Mutating a minibinder against a DUF2442 domain-containing protein

The target is a DUF2442 domain-containing protein from Hyphomicrobiales, or possibly one domain of it.

Target sequence: MGSMLNKVVQIAAVGHYCIAVRFQDGASGLHDCSSLLREEGPMAIPFRDPEFFAKVRLENGAPTWPNGYDMCPDWLRMEMEAVGELSGPLAAE

Starting minibinder, 93 residues: SRSEREELARRARWLKDRMSPEQRAEVLRRWEELVAENPAEGAEFISVIVDELGPGDPELERARAIVEASPRDPAAFRRAFAIIREYLARHPR

Computed backbone of the complex, before any changes:
């Protein structure tokens, strides 16, 4: 059951509001998070500071920022698949 | 396992609390596919989701009961996910 669920195992903030991620199954890519700049509410306001965005880390397989804002890894995986941001361990082949 | 159930419960909470109707539909479609590929774990999968979305809700309890009565029947799981989708349409937040 848990093995069917997506987990991020590596993460880094990159460039203009992007995160580089690797999932437990080896799929990886760069996700454009610029939509966070348009999100309203007190939890999203800090993203307007690029230094805050850059402090992303993982908590139990989920991208998480210092104020507790986080992303569902299953949603993140599906979003990245939909826009073509992912390649697998064998993408270069 | 208890760890695997908690991972799913956290994702159900994200689905309930953080996702738009469109995001919910995409995640639920993928989960239904995963359950179809792993039917032995499907009833527990539904049970965890029901517990997080609305324990005691008559329709969600019906979804649980349907899959518990026929845990190897793909139609039972299709009906249970349909019930979950209808429940979430009534609870758009």
């Amino acid at each position: 059951m848990g093995s069917m669920l997506n987990k991020v195992v590596q993460i880094a903030a990159v460039g203009h509001y992007c995160i580089a991620v690797r999932f437990q199954d080896g799929a990886s890519g760069l996700h454009d998070c610029s939509s966070l700049l348009r999100e309203e509410g007190p939890m999203a306001i800090p993203f307007r500071d690029p230094e805050f965005f850059a402090k992303v880390r993982l908590e139990n397989g989920a991208p998480t920022w210092p104020n507790g804002y986080d992303m569902c890894p299953d949603w993140l995986r599906m979003e990245m698949e939909a826009v073509g941001e992912l390649s697998g361990p064998l993408a270069a082949e | 396992s208890r760890s695997e159930r908690e991972e799913l419960a956290r994702r159900a909470r994200w689905l309930k609390d953080r996702m738009s109707p469109e995001q919910r539909a995409e995640v639920l479609r993928r989960w239904e596919e995963l359950v179809a590929e792993n039917p032995a774990e499907g009833a527990e999968f539904i049970s965890v989701i029901v517990d997080e979305l609305g324990p005691g809700d008559p329709e969600l309890e019906r979804a649980r009961a349907i899959v518990e009565a026929s845990p190897r029947d793909p139609a039972a799981f299709r009906r249970a996910f349909a019930i979950i989708r209808e429940y979430l349409a009534r609870h758009p937040r």

Nothing here is measured in an experiment: every structure and every effect on binding is a computational prediction.

1. Our first candidate carries two mutations, R5V and F45I. In the starting binder, R5 on helix 1 rests against target M1, while F45 on helix 3 touches target M1 and M4. The pair scores far below the starting design, which remains the current lead. No reliable bound arrangement emerges, so there are no new contacts to inspect. Both replacements are smaller and may cover the target's methionines less well, but we cannot divide the blame between them.

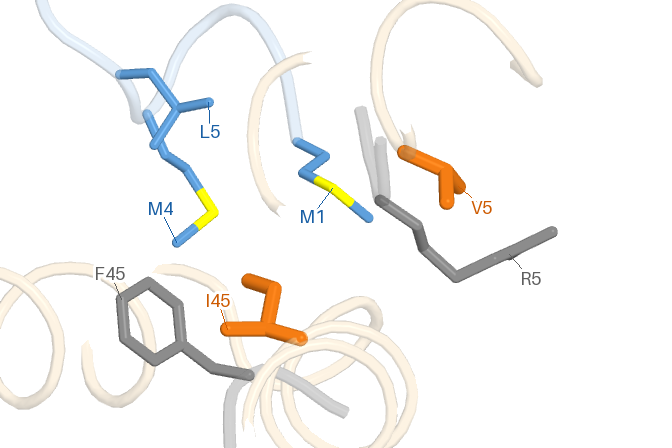
Binder mutations R5V and F45I near target M1, M4 and L5, with old side chains in gray, new ones in orange and target residues in blue. Dashes in these pictures mark polar contacts in a single prediction; a bond that most other predictions lack is treated as absent in the text.

2. Next comes W14I, on helix 1. The binder's tryptophan lies against target A62, D70, M71, C72 and P73, and forms a hydrogen bond with D70. The mutation is predicted to be severely damaging, and the binder can no longer be placed with confidence. Isoleucine is hydrophobic too, so the likely explanation is that this patch needs the broad indole ring, its hydrogen-bonding NH, or both.

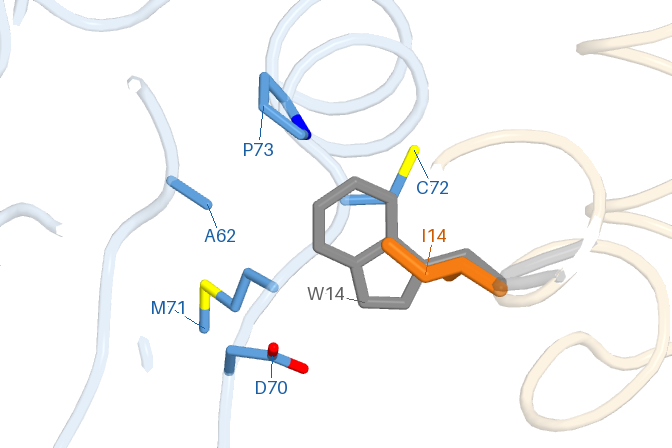
W14I laid onto the earlier design's pose, with target A62 and D70 through P73.

3. One turn along the helix, we try R18W. The arginine makes a salt bridge with target D70 and a hydrogen bond to its backbone. This candidate scores below the current lead. W18 finds no lasting partner, although binder F45 picks up target L5 and binder V48 picks up target M1. Those gains apparently do not repay the loss of a positive charge beside the aspartate.

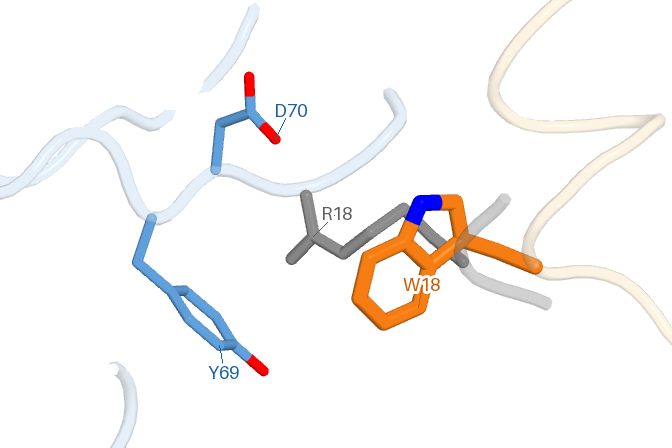
R18W beside target Y69 and D70.

4. On helix 2, L34A shortens a leucine that touches target M4. The mutation is predicted to be advantageous, and we carry it forward in the current lead. Alanine still reaches M4, and binder F45 gains a contact with target L5. Perhaps the smaller side chain lets the target's N-terminal loop settle more comfortably against the binder.

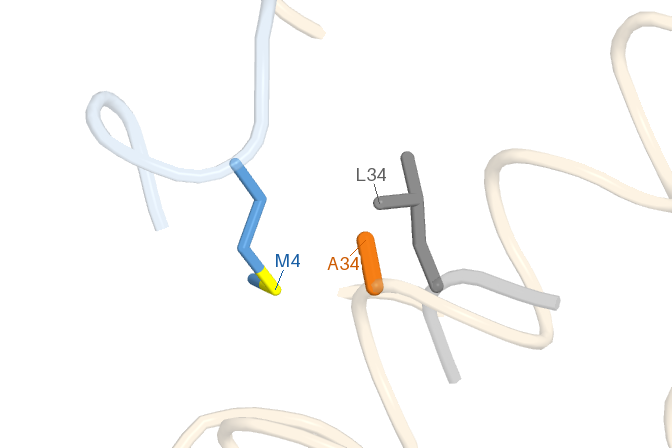
L34A beside target M4.

5. Now we combine R11M with the reversal A34L. Binder R11, on helix 1, touches target L5 and P73, donates a hydrogen bond to the N6 backbone and forms a salt bridge with D74; binder A34 touches target M4. The result falls far below the current lead, with no dependable model of the complex. Since this candidate is simply the starting design plus R11M, the loss of a defined interface points to that mutation. Methionine offers length, but neither the charge nor the hydrogen-bond donors of arginine.

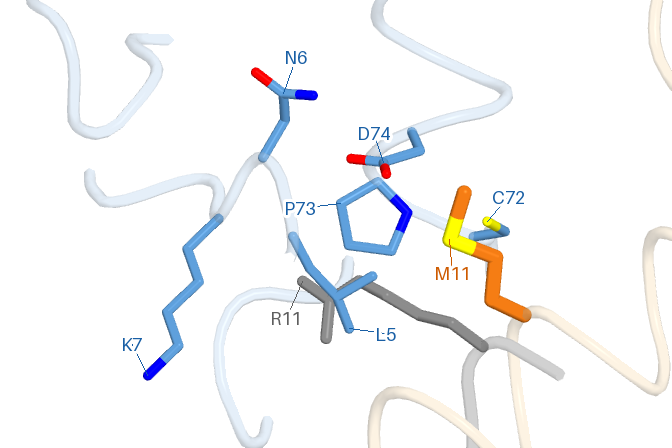
R11M among target L5, N6, P73 and D74.

6. This candidate pairs N38Y with I49L. Binder N38, in the loop between helices 2 and 3, touches target M4, whereas I49 on helix 3 has no persistent target contact. Together they score above the current lead, and both are kept alongside L34A. Y38 spreads across target G2, S3 and M4, while L49 still has no steady partner. Binder W31 and V35 now meet target M4, and W31 also reaches target D74, although binder Q23 leaves target M78 and F45 leaves target L5. Wider coverage by the aromatic ring is a plausible reason for the gain, but a contribution from I49L cannot be excluded.

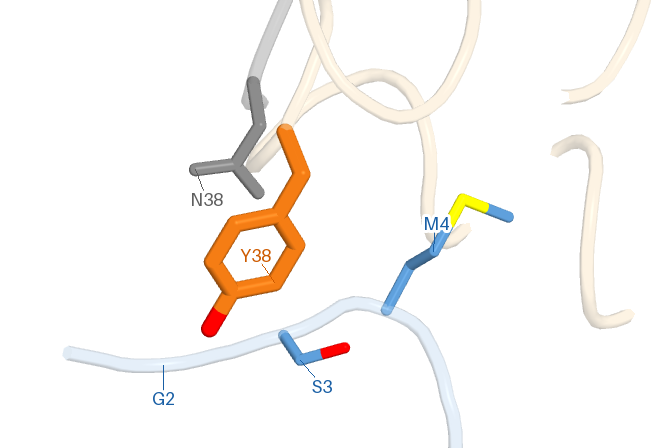
N38Y with target G2, S3 and M4.

7. With E41W, we replace a helix 3 glutamate that lies against target S3 and M4, hydrogen-bonding to S3 and to the M4 backbone. The prediction is that this is damaging. W41 touches target M1, M4 and L5 without those hydrogen bonds, and binder W31, A34 and V35 all lose target M4. The bulky ring probably displaces a loop that glutamate helps to position.

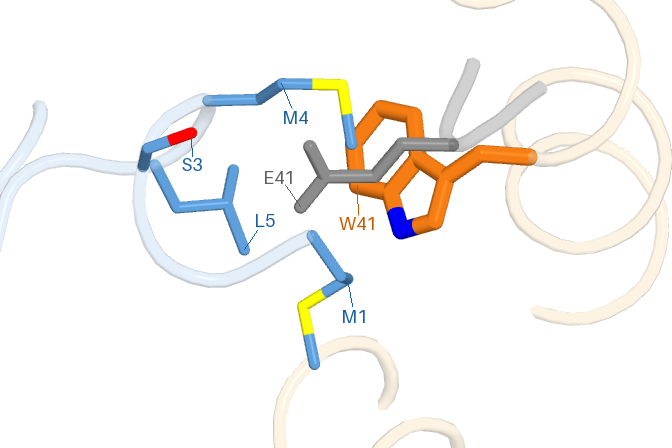
E41W with target M1, S3, M4 and L5.

8. W14V returns us to the tryptophan that covers target A62 and the stretch from D70 to P73. This candidate scores far below the current lead and yields no trustworthy binding geometry. Like isoleucine, valine is branched near the backbone and has no side-chain donor, so it presumably can neither span the patch nor bond to target D70.

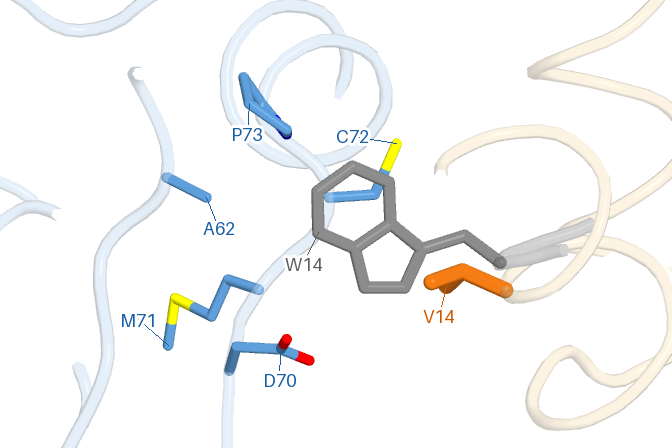
W14V laid onto the earlier design's pose, with target A62 and D70 through P73.

9. Earlier in helix 1, E7L replaces a glutamate that sits against target K7. The mutation is predicted to be damaging. L7 contacts target L5 and N60 instead. Meanwhile, binder R10 loses its hydrogen bond to the target E59 backbone, and binder W14 gives up target A62 and D70 while gaining W75. An acidic residue near the lysine may help keep the whole helix aligned.

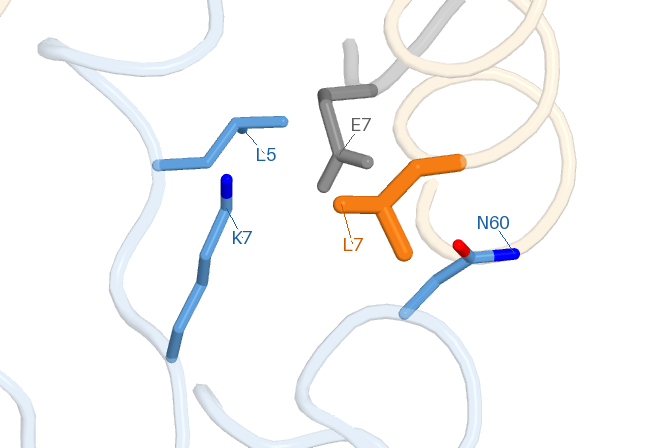
E7L near target L5, K7 and N60.

10. R11F puts an aromatic ring in place of the arginine that touches target L5 and P73 and bonds to N6 and D74. It scores far below the current lead. F11 touches only target C72, and the disturbance spreads: binder L8 loses target L5, and binder Y38 loses target G2. As with methionine, hydrophobic surface seems a poor substitute for the salt bridge and backbone hydrogen bond.

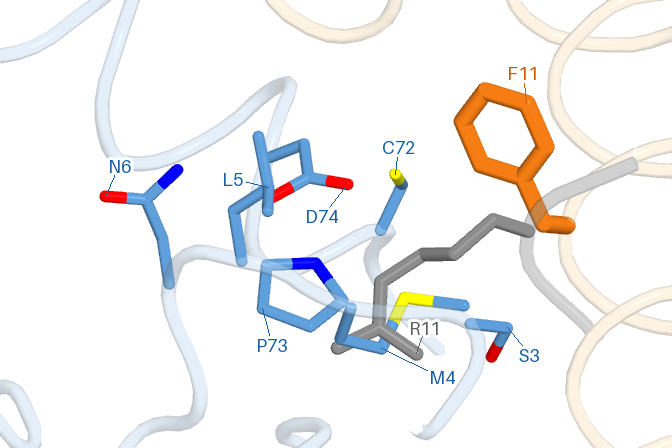
R11F among target L5, N6, C72, P73 and D74.

11. In F45D, the helix 3 phenylalanine resting on target M4 becomes an aspartate. The predicted damage is large, and the complex has no well-defined arrangement. A short, charged side chain is probably a poor neighbor for methionine, and removing the ring could also unsettle the binder's own fold.

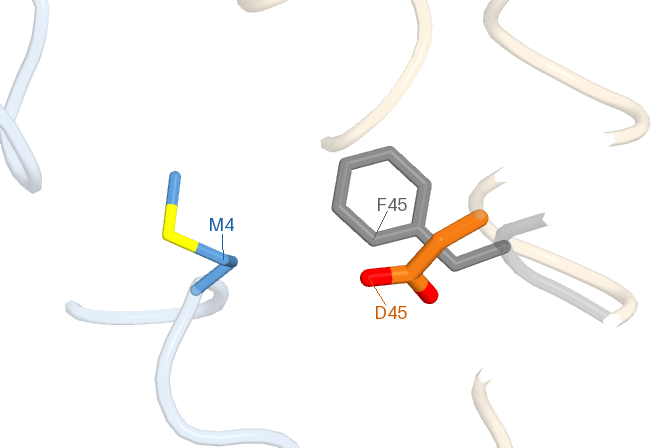
F45D beside target M4.

12. W14K tests a positive charge at the tryptophan that bonds to target D70 and covers A62, M71, C72 and P73. The candidate lands far below the current lead. K14 does form a salt bridge with target D70 and a hydrogen bond to its backbone, but the ring's packing is gone, and binder R18 loses its own bond to that backbone. Taken with isoleucine and valine, this suggests that the site needs a broad, flat side chain, which a polar link alone cannot replace.

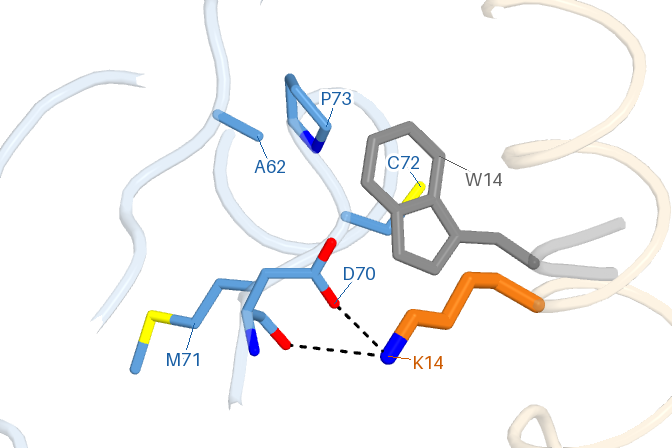
W14K with target A62 and D70 through P73.

13. Here R11D comes with F45L, changing both the arginine paired with target D74 and the phenylalanine against target M4. The combination is predicted to be strongly damaging. L45 keeps its contact with M4, while D11 touches target C72 and brings a negative charge close to D74. Binder R10 loses its salt bridge to target D70, and binder W14 slips off target A62 and P73. Repulsion in place of attraction is a likely cause, though F45L may contribute.

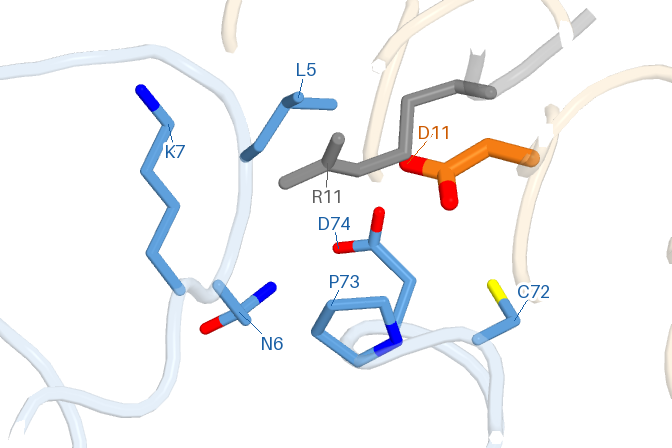
R11D among target L5, N6, C72 and D74.

14. The next pair is R10N and W31V. On helix 1, R10 links the target E59 backbone and D70 through a hydrogen bond and a salt bridge; on helix 2, W31 touches target M4 and D74. This candidate scores far below the current lead. N10 makes no sustained contact, V31 retains only M4, and binder V35 loses that methionine. Asparagine may be too short, as well as uncharged, to do the arginine's job, but the two mutations are not separated here.

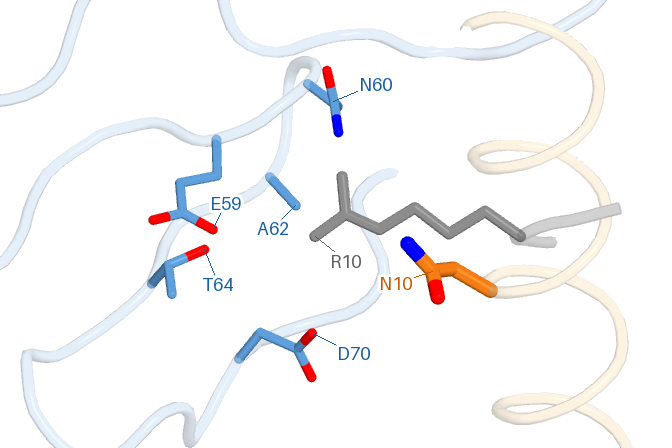
R10N near target E59, N60 and D70.

15. W31L and V35G shrink two helix 2 residues that touch target M4, with W31 also reaching target D74. They are predicted to be tolerated, scoring about level with the current lead, which stays unchanged. L31 maintains contact with M4, while G35 only grazes it. A tryptophan therefore seems unnecessary at position 31. That makes R10N the stronger suspect in the previous candidate, although leucine and valine need not behave alike.

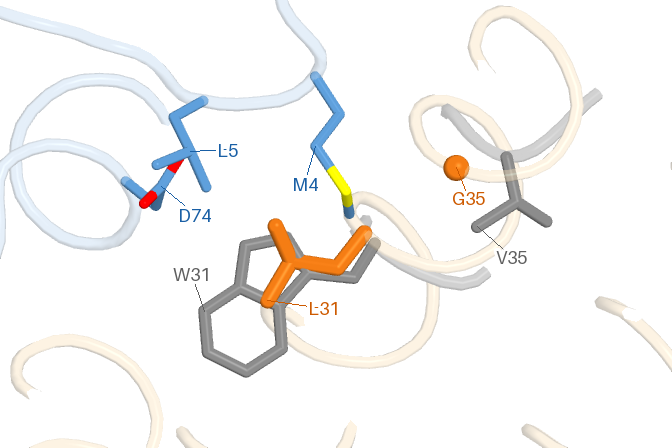
W31L and V35G with target M4, L5 and D74.

16. Y38L changes the loop tyrosine that lies across target G2, S3 and M4. The score comes in below the current lead. L38 reaches only M4, binder W31 and V35 lose that methionine, and binder E41 trades its hydrogen bond to target S3 for one to the M1 backbone. Since both leucine and asparagine cover less of the target loop, the tyrosine's reach probably helps to hold it in place.

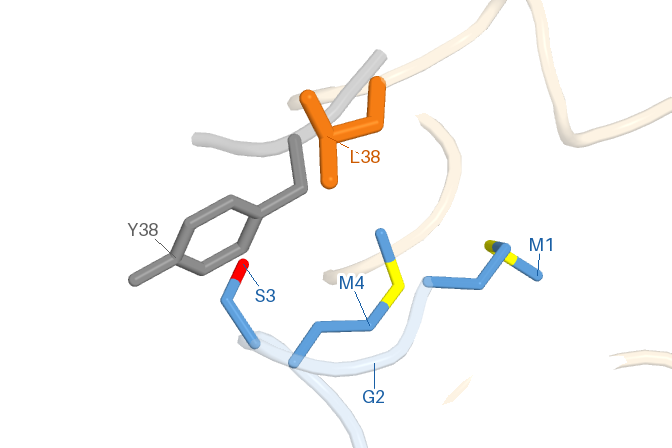
Y38L beside target M1 through M4.

17. On helix 2, E26L substitutes leucine for a glutamate touching target M78. This mutation is predicted to be damaging. L26 still touches M78, so the local contacts do not explain the result. Farther away, binder W31 and V35 lose target M4, while binder E4 and L8 gain target G2 and M1 respectively, which may reflect a less favorable seating of the target's N-terminus.

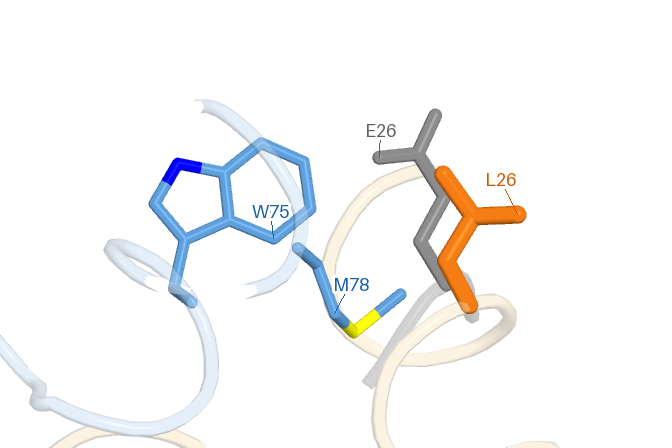
E26L near target W75 and M78.

18. R18K exchanges one basic residue for another, where arginine engages both the side chain and the backbone of target D70. The exchange is predicted to be tolerated, with essentially no change, and the current lead keeps its arginine. K18 reproduces the salt bridge and the backbone hydrogen bond. Set beside R18W, this suggests that a flexible, positively charged donor is what counts here.

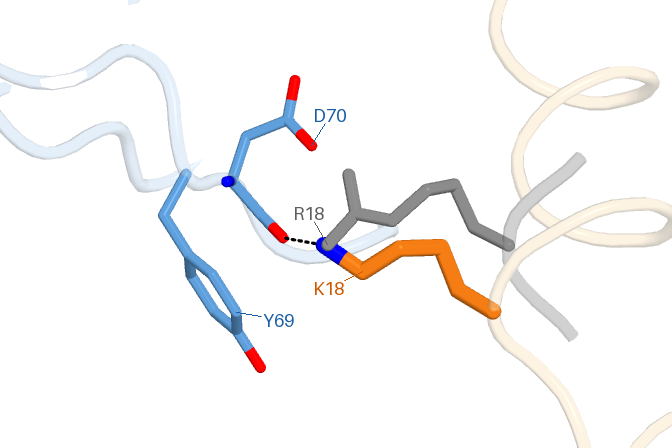
R18K beside target Y69 and D70.

The best design overall is candidate 6, which carries L34A, N38Y and I49L. It scores far above the starting design, and its interface is predicted with confidence.

Final sequence: SRSEREELARRARWLKDRMSPEQRAEVLRRWEEAVAEYPAEGAEFISVLVDELGPGDPELERARAIVEASPRDPAAFRRAFAIIREYLARHPR

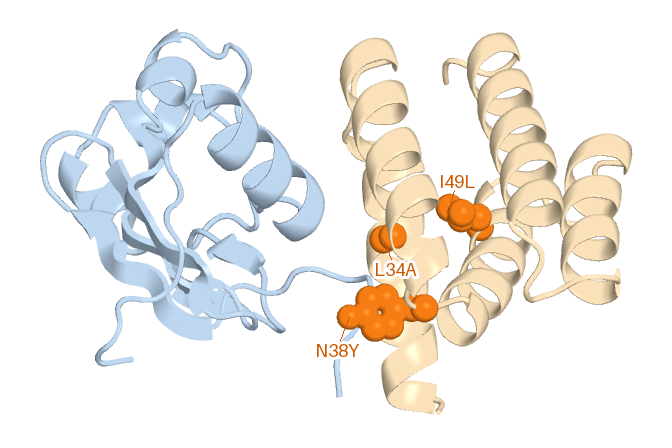
The whole final complex, with the target in pale blue, the binder in pale orange and the side chains changed by L34A, N38Y and I49L as orange spheres.

So what does this target want from a binder? On helix 1, the predictions favor a tryptophan at position 14, covering target A62 and D70 through P73, with positive charges around it. These are arginine at 11 for target D74 and the N6 backbone, arginine or lysine at 18 for target D70, and probably arginine at 10 for target D70 and the E59 backbone. Glutamate is preferred to leucine at position 7, beside target K7.

Around target M4 and its loop, the predictions favor a small alanine at binder position 34, a broad tyrosine at 38, a hydrogen-bonding glutamate at 41 and a nonpolar phenylalanine at 45. Positions 31 and 35 appear more forgiving, and the separate value of leucine at 49 is unknown. Beside target M78, glutamate at binder position 26 fares better than leucine.

The changes to avoid, on these predictions, are removing the ring at binder position 14, putting a negative charge at 45 or probably at 11, and trading well-placed salt bridges and hydrogen bonds for hydrophobic bulk.